# Tuning a nanobody against a Novosphingobium host attachment protein

The starting design is a 118-residue nanobody, and its target is a host attachment protein from an unclassified Novosphingobium, possibly just one domain of it. Every structure and every verdict on binding here comes from computation, not measurement.

Target: MLLPHAAVVVIVDGHGWSLLRNGGNETEPELHALPLPELVEHNHGSGGRHGSSSGGTSAHQMREDAHAAAVADWLNRQVAGHKLEHIVVIATPRTLGELRRHYTPAVERALVGELAKNLLGRQPQEVLQALRAPLQ

Starting nanobody: QVQLQESGGGLVQAGGSLRLSCAGSGRLSDLSAVAWFRQAPGKEREFVSSIFIRSGITVYRDSVKGRFTIARDNAANAVYLQMNSLKPEDTAVYYCAATGFTNFVDYWGQGTQVTVSS

The predicted pose of the binder on its target:
Amino acid sequence: MLLPHAAVVVIVDGHGWSLLRNGGNETEPELHALPLPELVEHNHGSGGRHGSSSGGTSAHQMREDAHAAAVADWLNRQVAGHKLEHIVVIATPRTLGELRRHYTPAVERALVGELAKNLLGRQPQEVLQALRAPLQ
Amino acid sequence: QVQLQESGGGLVQAGGSLRLSCAGSGRLSDLSAVAWFRQAPGKEREFVSSIFIRSGITVYRDSVKGRFTIARDNAANAVYLQMNSLKPEDTAVYYCAATGFTNFVDYWGQGTQVTVSS
Repeated sequence: MLLPHAAVVVIVDGHGWSLLRNGGNETEPELHALPLPELVEHNHGSGGRHGSSSGGTSAHQMREDAHAAAVADWLNRQVAGHKLEHIVVIATPRTLGELRRHYTPAVERALVGELAKNLLGRQPQEVLQALRAPLQ
Repeated sequence: QVQLQESGGGLVQAGGSLRLSCAGSGRLSDLSAVAWFRQAPGKEREFVSSIFIRSGITVYRDSVKGRFTIARDNAANAVYLQMNSLKPEDTAVYYCAATGFTNFVDYWGQGTQVTVSS
């Protein structure tokens, strides 16, 4: 597996997230946990003018969508600010779908992979192993 | 499931050039990265160069910087390694490798011989 040095692995579910960074070289990756920044929550009481997550959606689903949007907004700012160059995203298919709706083109270019799994709470070594595991 | 095929190897005089190509059975957009490795007789396989498909960012082993260039060829759905100012120490079997975007599985080609004569 080729993983850029200093690449950030973002693990997201409906309620939380975590950040890891590859401190190893490209061919011998080593993942280490990063401190989590505060996410900026947005109040989306405007009636869905942007065409997302309005009307007919449960309050639970709206909170999950807002969480995914906040994570994507953070990624967008980090890549625009040249704080991140390469990103791996690990999330369930639904959360991946919501994240993708919010990415800038710069974040899309920074992606080196996406893994459709729920790995939040796993140790860095377990996450690395899951990234290396063949499809079953 | 992705099959990689190298081409462009051969015999060349020192100071000469060769271009290696790596073509896959799938689309480049299904890959995270493509890389070249090489293995000389009696030595361990070593990293030469890589390209991350979406970012276009390239990485080079120090000993080949300024002489080798990795790039994608979108028209041919391939990645190539342009090797200039070749030296006898560049003699090796060159392997194309790739990593999948959604599965992180590594795929390897069969290798192509590069021989640089004095």

Residues are numbered sequentially along each chain, without an antibody numbering scheme.

The nanobody's CDR3 lies against the target's two termini and the stretch from L111 to E114. Binder F101 pairs its backbone with target E114, while binder F104 rests on target M1, V88, G113 and L131. In CDR2, F52 covers target L2, P4, E26 and V112, and S50, R54 and S55 supply hydrogen bonds. CDR1 reaches target L2 and V112, and framework residues F37 and F47 lean on target T27.

Each design makes swaps in the baseline, the best nanobody up to that point, and is compared with it.

## Design 1

What comes of swapping R to S at position 54, N to E at position 103 and V to Y at position 105?

Prediction: The design ranks far lower, with no reliable binding pose. In the baseline, binder R54 hydrogen-bonds to the backbone of target E108, N103 rests on target L135, and V105 grazes that leucine. The swaps remove a long donor and bring charge and bulk toward a hydrophobic residue, but their effects cannot be separated.

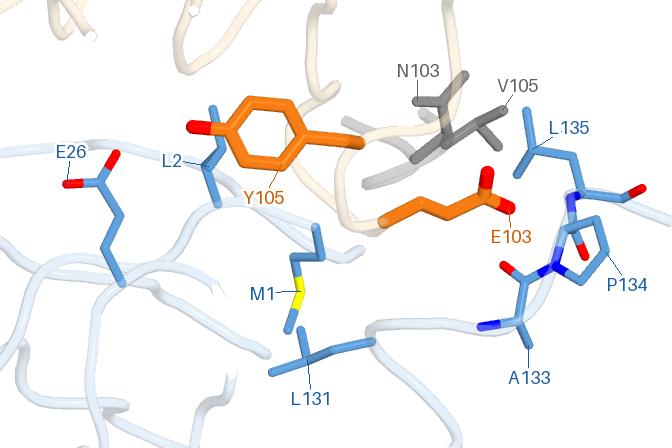
V to Y at position 105 and N to E at position 103, overlaid on the baseline pose near target L131, P134 and L135, with old side chains gray, new ones orange and target residues blue. Dashes in these pictures mark polar contacts in a single prediction; the text goes by what most predictions agree on, which may be fewer bonds.

## Design 2

How does N to Y at position 103 fare alone?

Prediction: It is strongly disfavored by the calculation, which finds no convincing pose. Asparagine at this CDR3 position sits against target L135, and a tyrosine ring may be too large for the space.

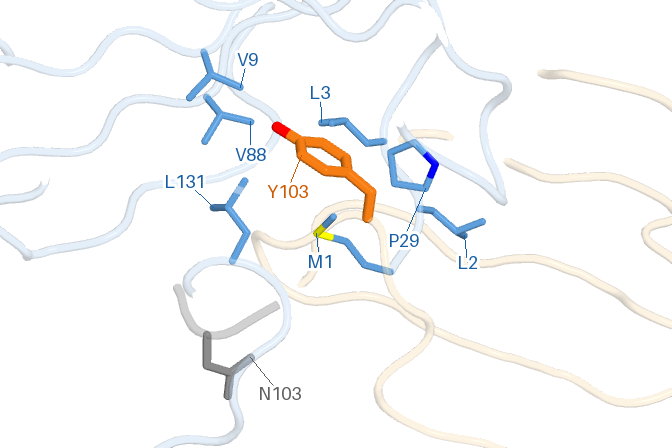
N to Y at position 103, overlaid on the baseline pose with target M1, L2, V88 and L131.

## Design 3

What happens with R to I at position 54, in CDR2?

Prediction: The design scores far below the baseline, and its placement becomes uncertain. Arginine bonds to the backbone of target E108 and lies along target R109 in a helix. Isoleucine is shorter and has no side-chain donor, so it probably cannot anchor this edge.

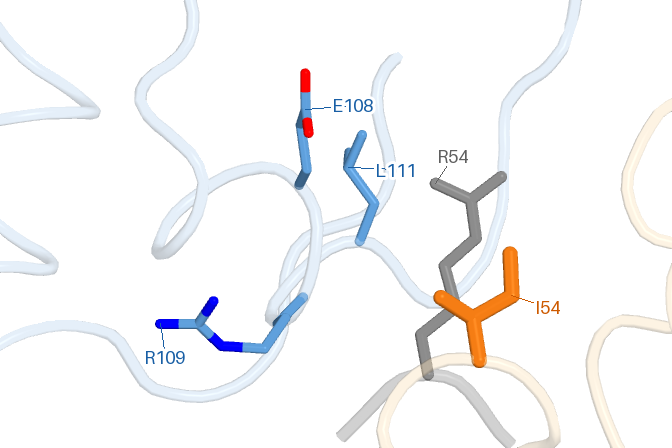
R to I at position 54, with target E108, R109 and L111.

## Design 4

Where does N to T at position 103 rank?

Prediction: It ranks higher and becomes the baseline. Both residues rest on target L135. Threonine's methyl group may suit the leucine here, though the unchanged contact does not explain the gain.

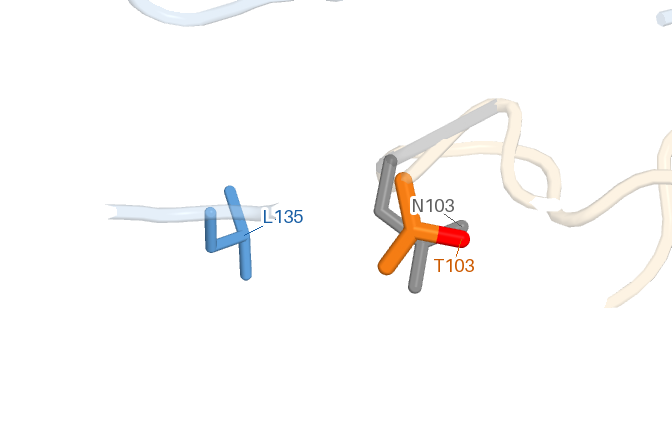
N to T at position 103, beside target L135.

## Design 5

What is the effect of S to Y at position 55?

Prediction: The calculation heavily disfavors it and settles on no dependable pose. This CDR2 serine hydrogen-bonds to target H86 and pairs its backbone with target R109. Such a close approach probably leaves little room for a ring.

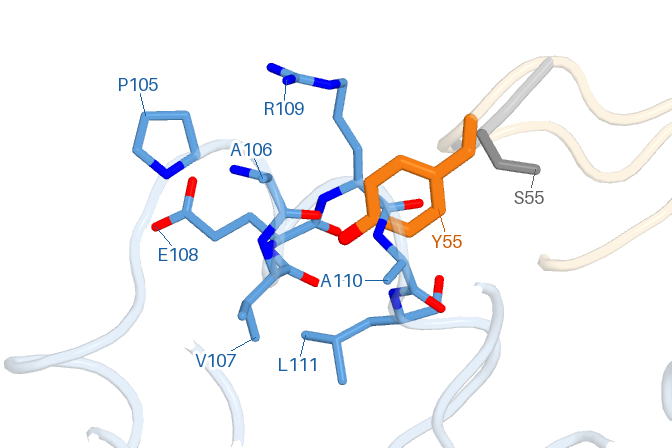
S to Y at position 55, overlaid on the baseline pose beside target P105 through L111.

## Design 6

And S to R at position 55?

Prediction: This design ranks far lower, also without a trustworthy pose. Arginine is flexible and can donate hydrogen bonds, but it is much longer than the serine that fits by target H86 and R109. Two chemically different large residues falling short suggests a size limit.

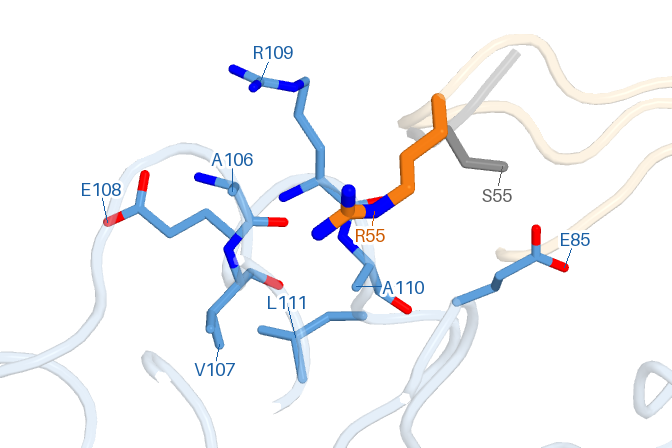
S to R at position 55, overlaid on the baseline pose with target E85 and A106 through L111.

## Design 7

What follows from I to S at position 57, V to A at position 105 and D to L at position 106?

Prediction: The trio scores above the baseline, and all three swaps carry forward. Binder L106 gives up aspartate's hydrogen bond to the backbone of target M1 and lies against target L2, a natural hydrophobic pairing. The smaller S57 only brushes target H86, and A105 lets go of target P134. Elsewhere, binder F52 gains target V112, T99 loses its contacts with target M1 and L2, and R54 leaves target L111. No single swap can be credited.

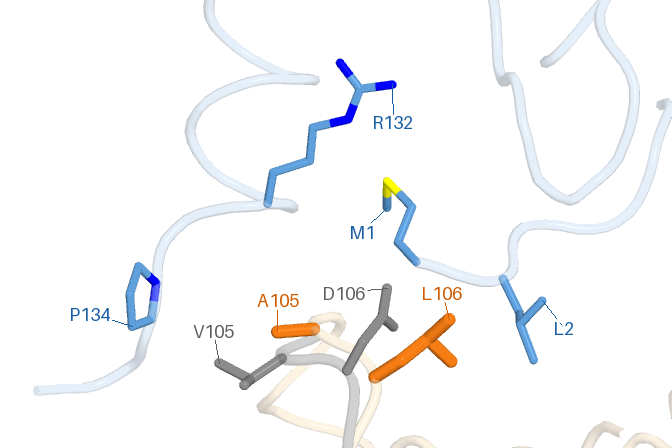
D to L at position 106 and V to A at position 105, with target M1, L2, R132 and P134.

## Design 8

What does returning T to N at position 103 do?

Prediction: The design ranks about level, so threonine stays. Where threonine rests on target L135, asparagine only skims target A133, P134 and L135. Threonine's earlier advantage seems to depend on the surrounding residues.

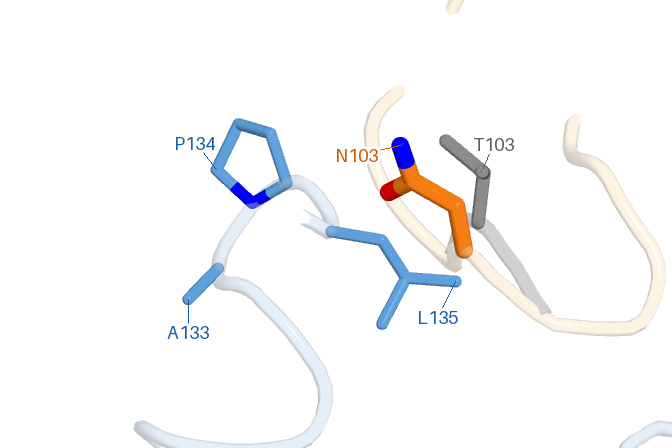
T to N at position 103, with target A133, P134 and L135.

## Design 9

How do F to Y at position 52, A to T at position 105 and L to V at position 106 fare together?

Prediction: They score below the baseline. Binder Y52 keeps target L2 and P4 but loses E26 and V112. V106 trades target L2 for L135, and T105 grazes target P134. Binder F47 and S50 also lose target E26, while F104 moves from target V88 toward E114 and L115. The weakened hold on E26 is a plausible cost, though no swap is isolated.

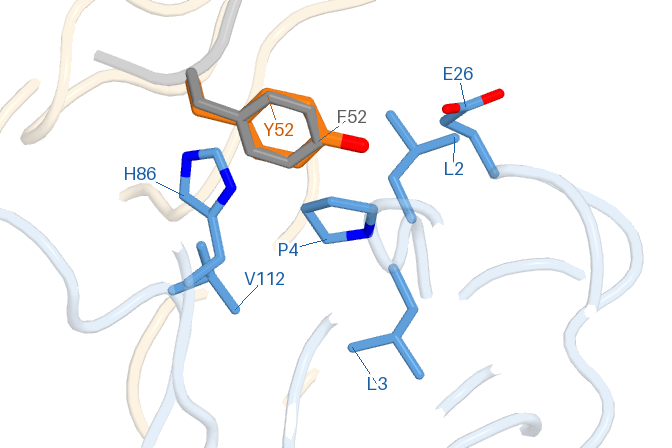
F to Y at position 52, with target L2, P4, E26 and V112.

## Design 10

What results from F to V at position 101, in CDR3?

Prediction: The design falls far below the baseline. The backbone bond to target E114 survives, but valine touches only target G113, whereas phenylalanine also covers L111 and V112. Binder F104 loses target V88 too. Backbone pairing alone appears insufficient without a side chain that reaches farther.

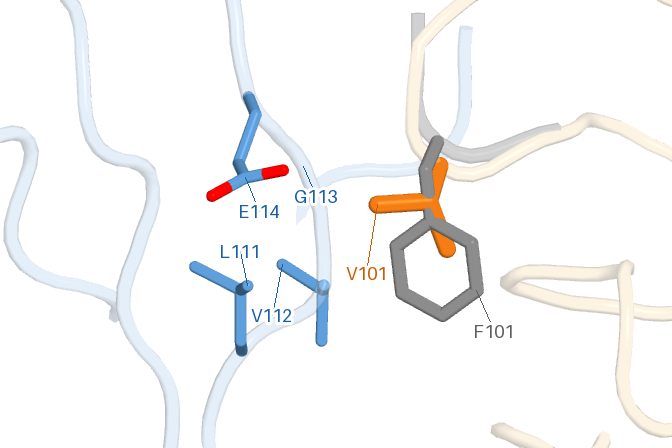
F to V at position 101, with target L111 through E114.

## Design 11

What about F to W at position 52, F to P at position 101 and A to Q at position 105?

Prediction: The combination is sharply disfavored, and no credible pose emerges. Proline lacks a backbone NH, which could disrupt pairing with target E114. Tryptophan may crowd the site by target L2 and P4, while glutamine replaces an alanine with no lasting contact. Any of them could contribute.

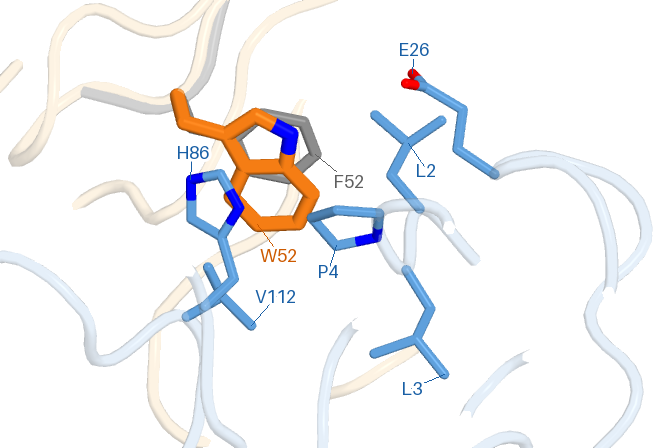
F to W at position 52, overlaid on the baseline pose with target L2, P4, E26 and V112.

## Design 12

How does the calculation treat A to W at position 33, F to V at position 52 and F to M at position 104?

Prediction: It ranks the design far lower. The pose shifts, with W33 in CDR1, where alanine only grazed target L2, now covering target L2, L3, P4 and E26. Binder V52 touches target H86 and V112 instead, and M104 retains only target G113. Hydrogen bonds from binder S50 to target E26 and binder S55 to target R109 disappear. The new ring takes over much of F52's surface, apparently without making up for the losses.

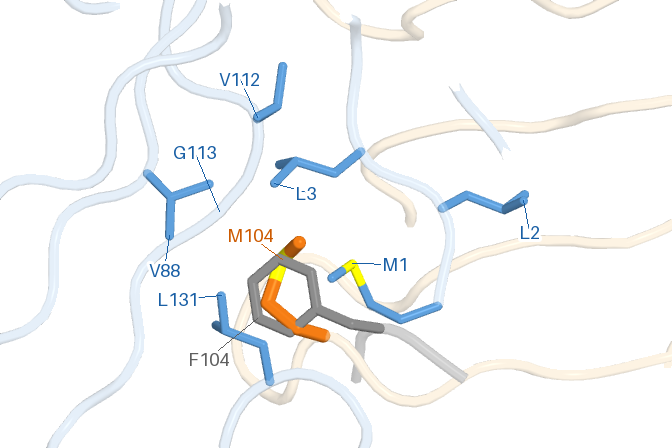
F to M at position 104, with target M1, V88, G113 and L131.

## Design 13

What does F to L at position 104 bring?

Prediction: The swap is favored by the calculation and joins the baseline. Leucine keeps target M1 and L131, gives up V88 and G113, and adds a backbone hydrogen bond with L131. Binder T103 now bonds to the backbone of target A133, L106 reaches target M1, and S32 rests on target V112. The smaller hydrophobic side chain may let CDR3 settle closer to the target's C-terminal segment.

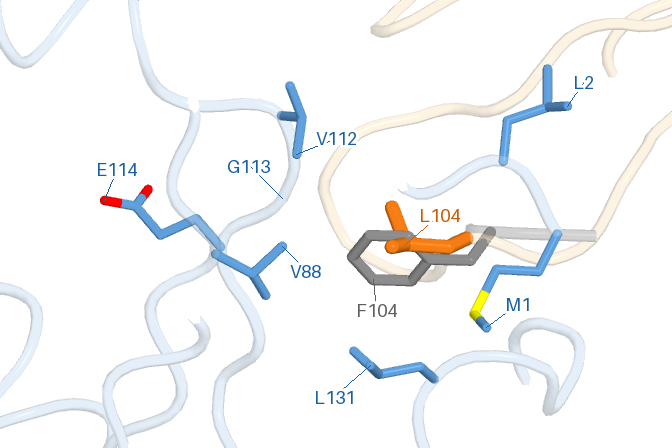
F to L at position 104, with target M1, V88, G113 and L131.

## Design 14

Where does S to T at position 50 land?

Prediction: It scores about the same, and serine remains. Threonine loses the hydrogen bond to target E26 and only brushes target L2, while binder F47 also leaves E26. That bond therefore looks dispensable in this baseline.

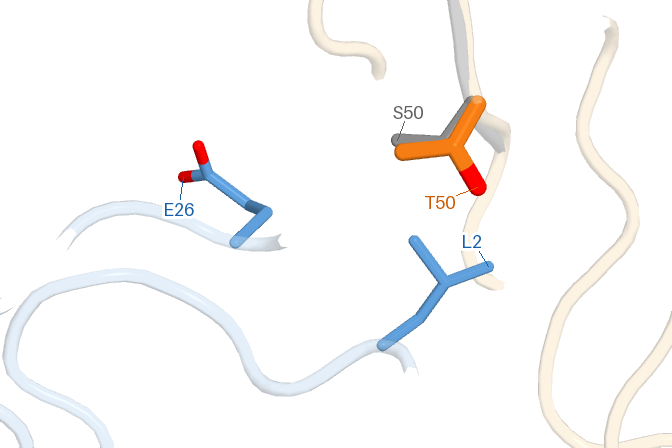
S to T at position 50, with target L2 and E26.

## Design 15

What is the outcome of F to M at position 101?

Prediction: The ranking hardly moves, so phenylalanine is kept. Methionine preserves the backbone bond to target E114 and spans target L111, V112 and G113, where the baseline ring rests on just V112. Binder L104 gains target V112 as S32 loses it. Set beside valine, this suggests that hydrophobic reach matters more than aromaticity.

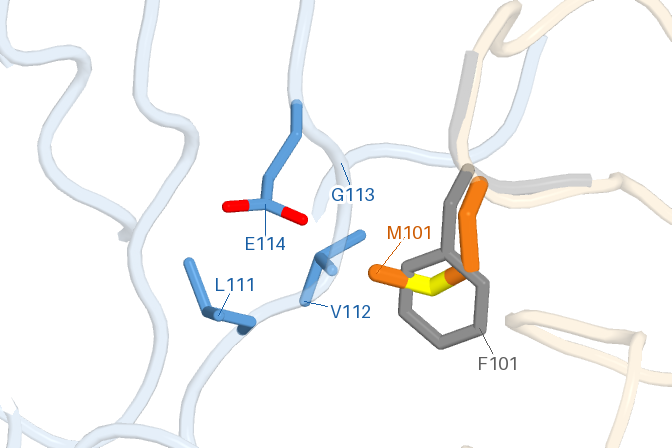
F to M at position 101, with target L111 through E114.

## Design 16

How do F to H at position 101, T to M at position 103 and A to M at position 105 compare?

Prediction: Together they score far below the baseline. The more polar H101 keeps the backbone bond to target E114 but leaves target V112, as does binder S32. M103 loses both the bond to target A133 and the contact with L135, and binder L104 no longer pairs with target L131. M105 settles on target P134, which seemingly cannot offset these combined losses.

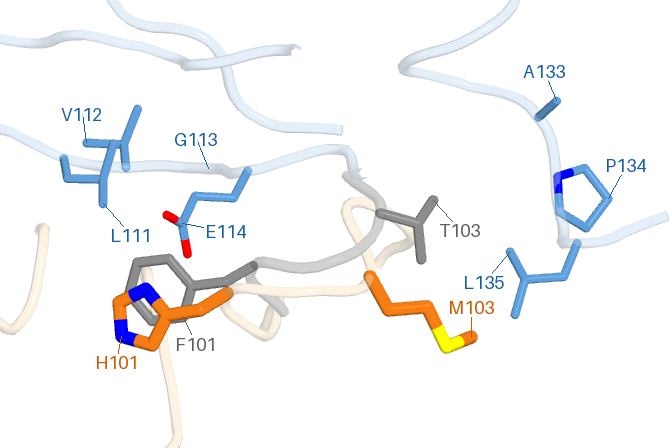
T to M at position 103 and F to H at position 101, with target L111 through E114 and A133 through L135.

## Design 17

What happens with V to H at position 59, in CDR2?

Prediction: The calculation shows no clear preference, and valine stays. Histidine keeps the contact with target E26 and adds a hydrogen bond to it. The bond may do little more than replace one to water.

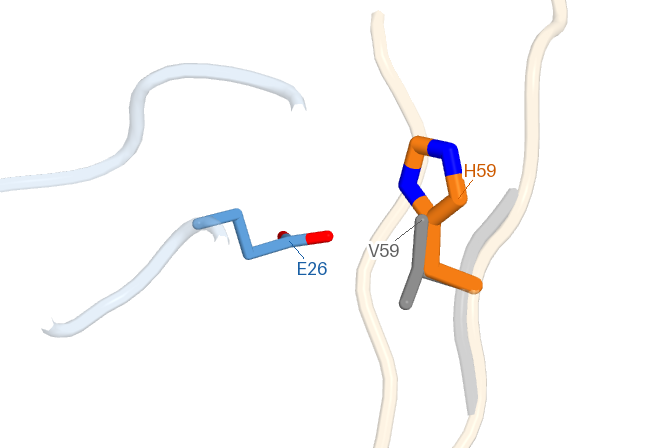
V to H at position 59, beside target E26.

## Design 18

How does G to M at position 100, in CDR3, fare?

Prediction: It ranks roughly even and is not carried forward. Glycine grazes target V112, whereas methionine reaches target L135. Binder F101 gains target L111, but S32 loses target V112 and F52 loses target L2, so the changes may cancel.

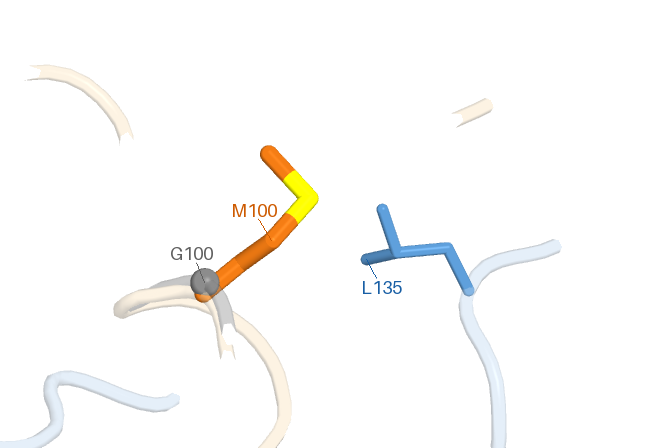
G to M at position 100, beside target L135.

## The resulting nanobody

Design 13 is the best overall, ranking far higher than the start with a confidently predicted interface. It carries I to S at position 57, N to T at position 103, F to L at position 104, V to A at position 105 and D to L at position 106.

Final nanobody: QVQLQESGGGLVQAGGSLRLSCAGSGRLSDLSAVAWFRQAPGKEREFVSSIFIRSGSTVYRDSVKGRFTIARDNAANAVYLQMNSLKPEDTAVYYCAATGFTTLALYWGQGTQVTVSS

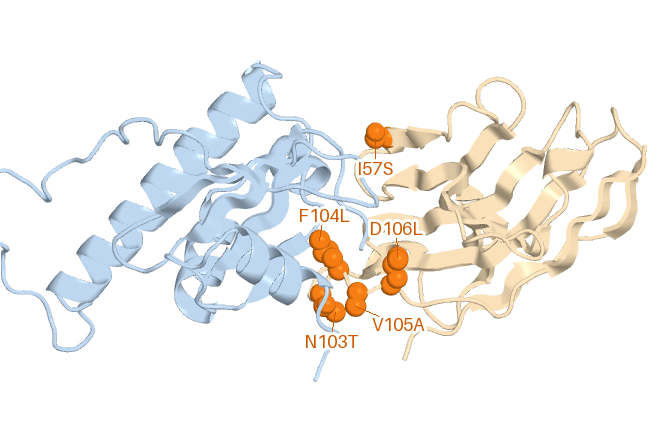
The final complex, with the target pale blue, the nanobody pale orange and side chains that differ from the start as orange spheres.

## What this target wants from a binder

The predictions favor a CDR3 that combines backbone hydrogen bonds with well-sized hydrophobic side chains. Binder position 101 does best with phenylalanine or methionine, covering target V112 while pairing with E114. Leucine at 104 suits target M1 and L131, and a small polar residue at 103 fits beside target A133 and L135. Leucine at 106 covers target M1 and L2, although its benefit appears only in combination.

In CDR2, the predictions favor arginine at 54 for the backbone of target E108 and a small serine at 55 for target H86. Phenylalanine at 52 spans target L2, P4, E26 and V112, and every design replacing it ranks lower, though always alongside other swaps. Binder positions 50, 59 and 100 tolerate the swaps tried without gaining from them.

The calculation argues against bulk at 55, tyrosine at 103, and short branched residues at 54 or 101. An extra contact alone is no assurance of stronger predicted binding.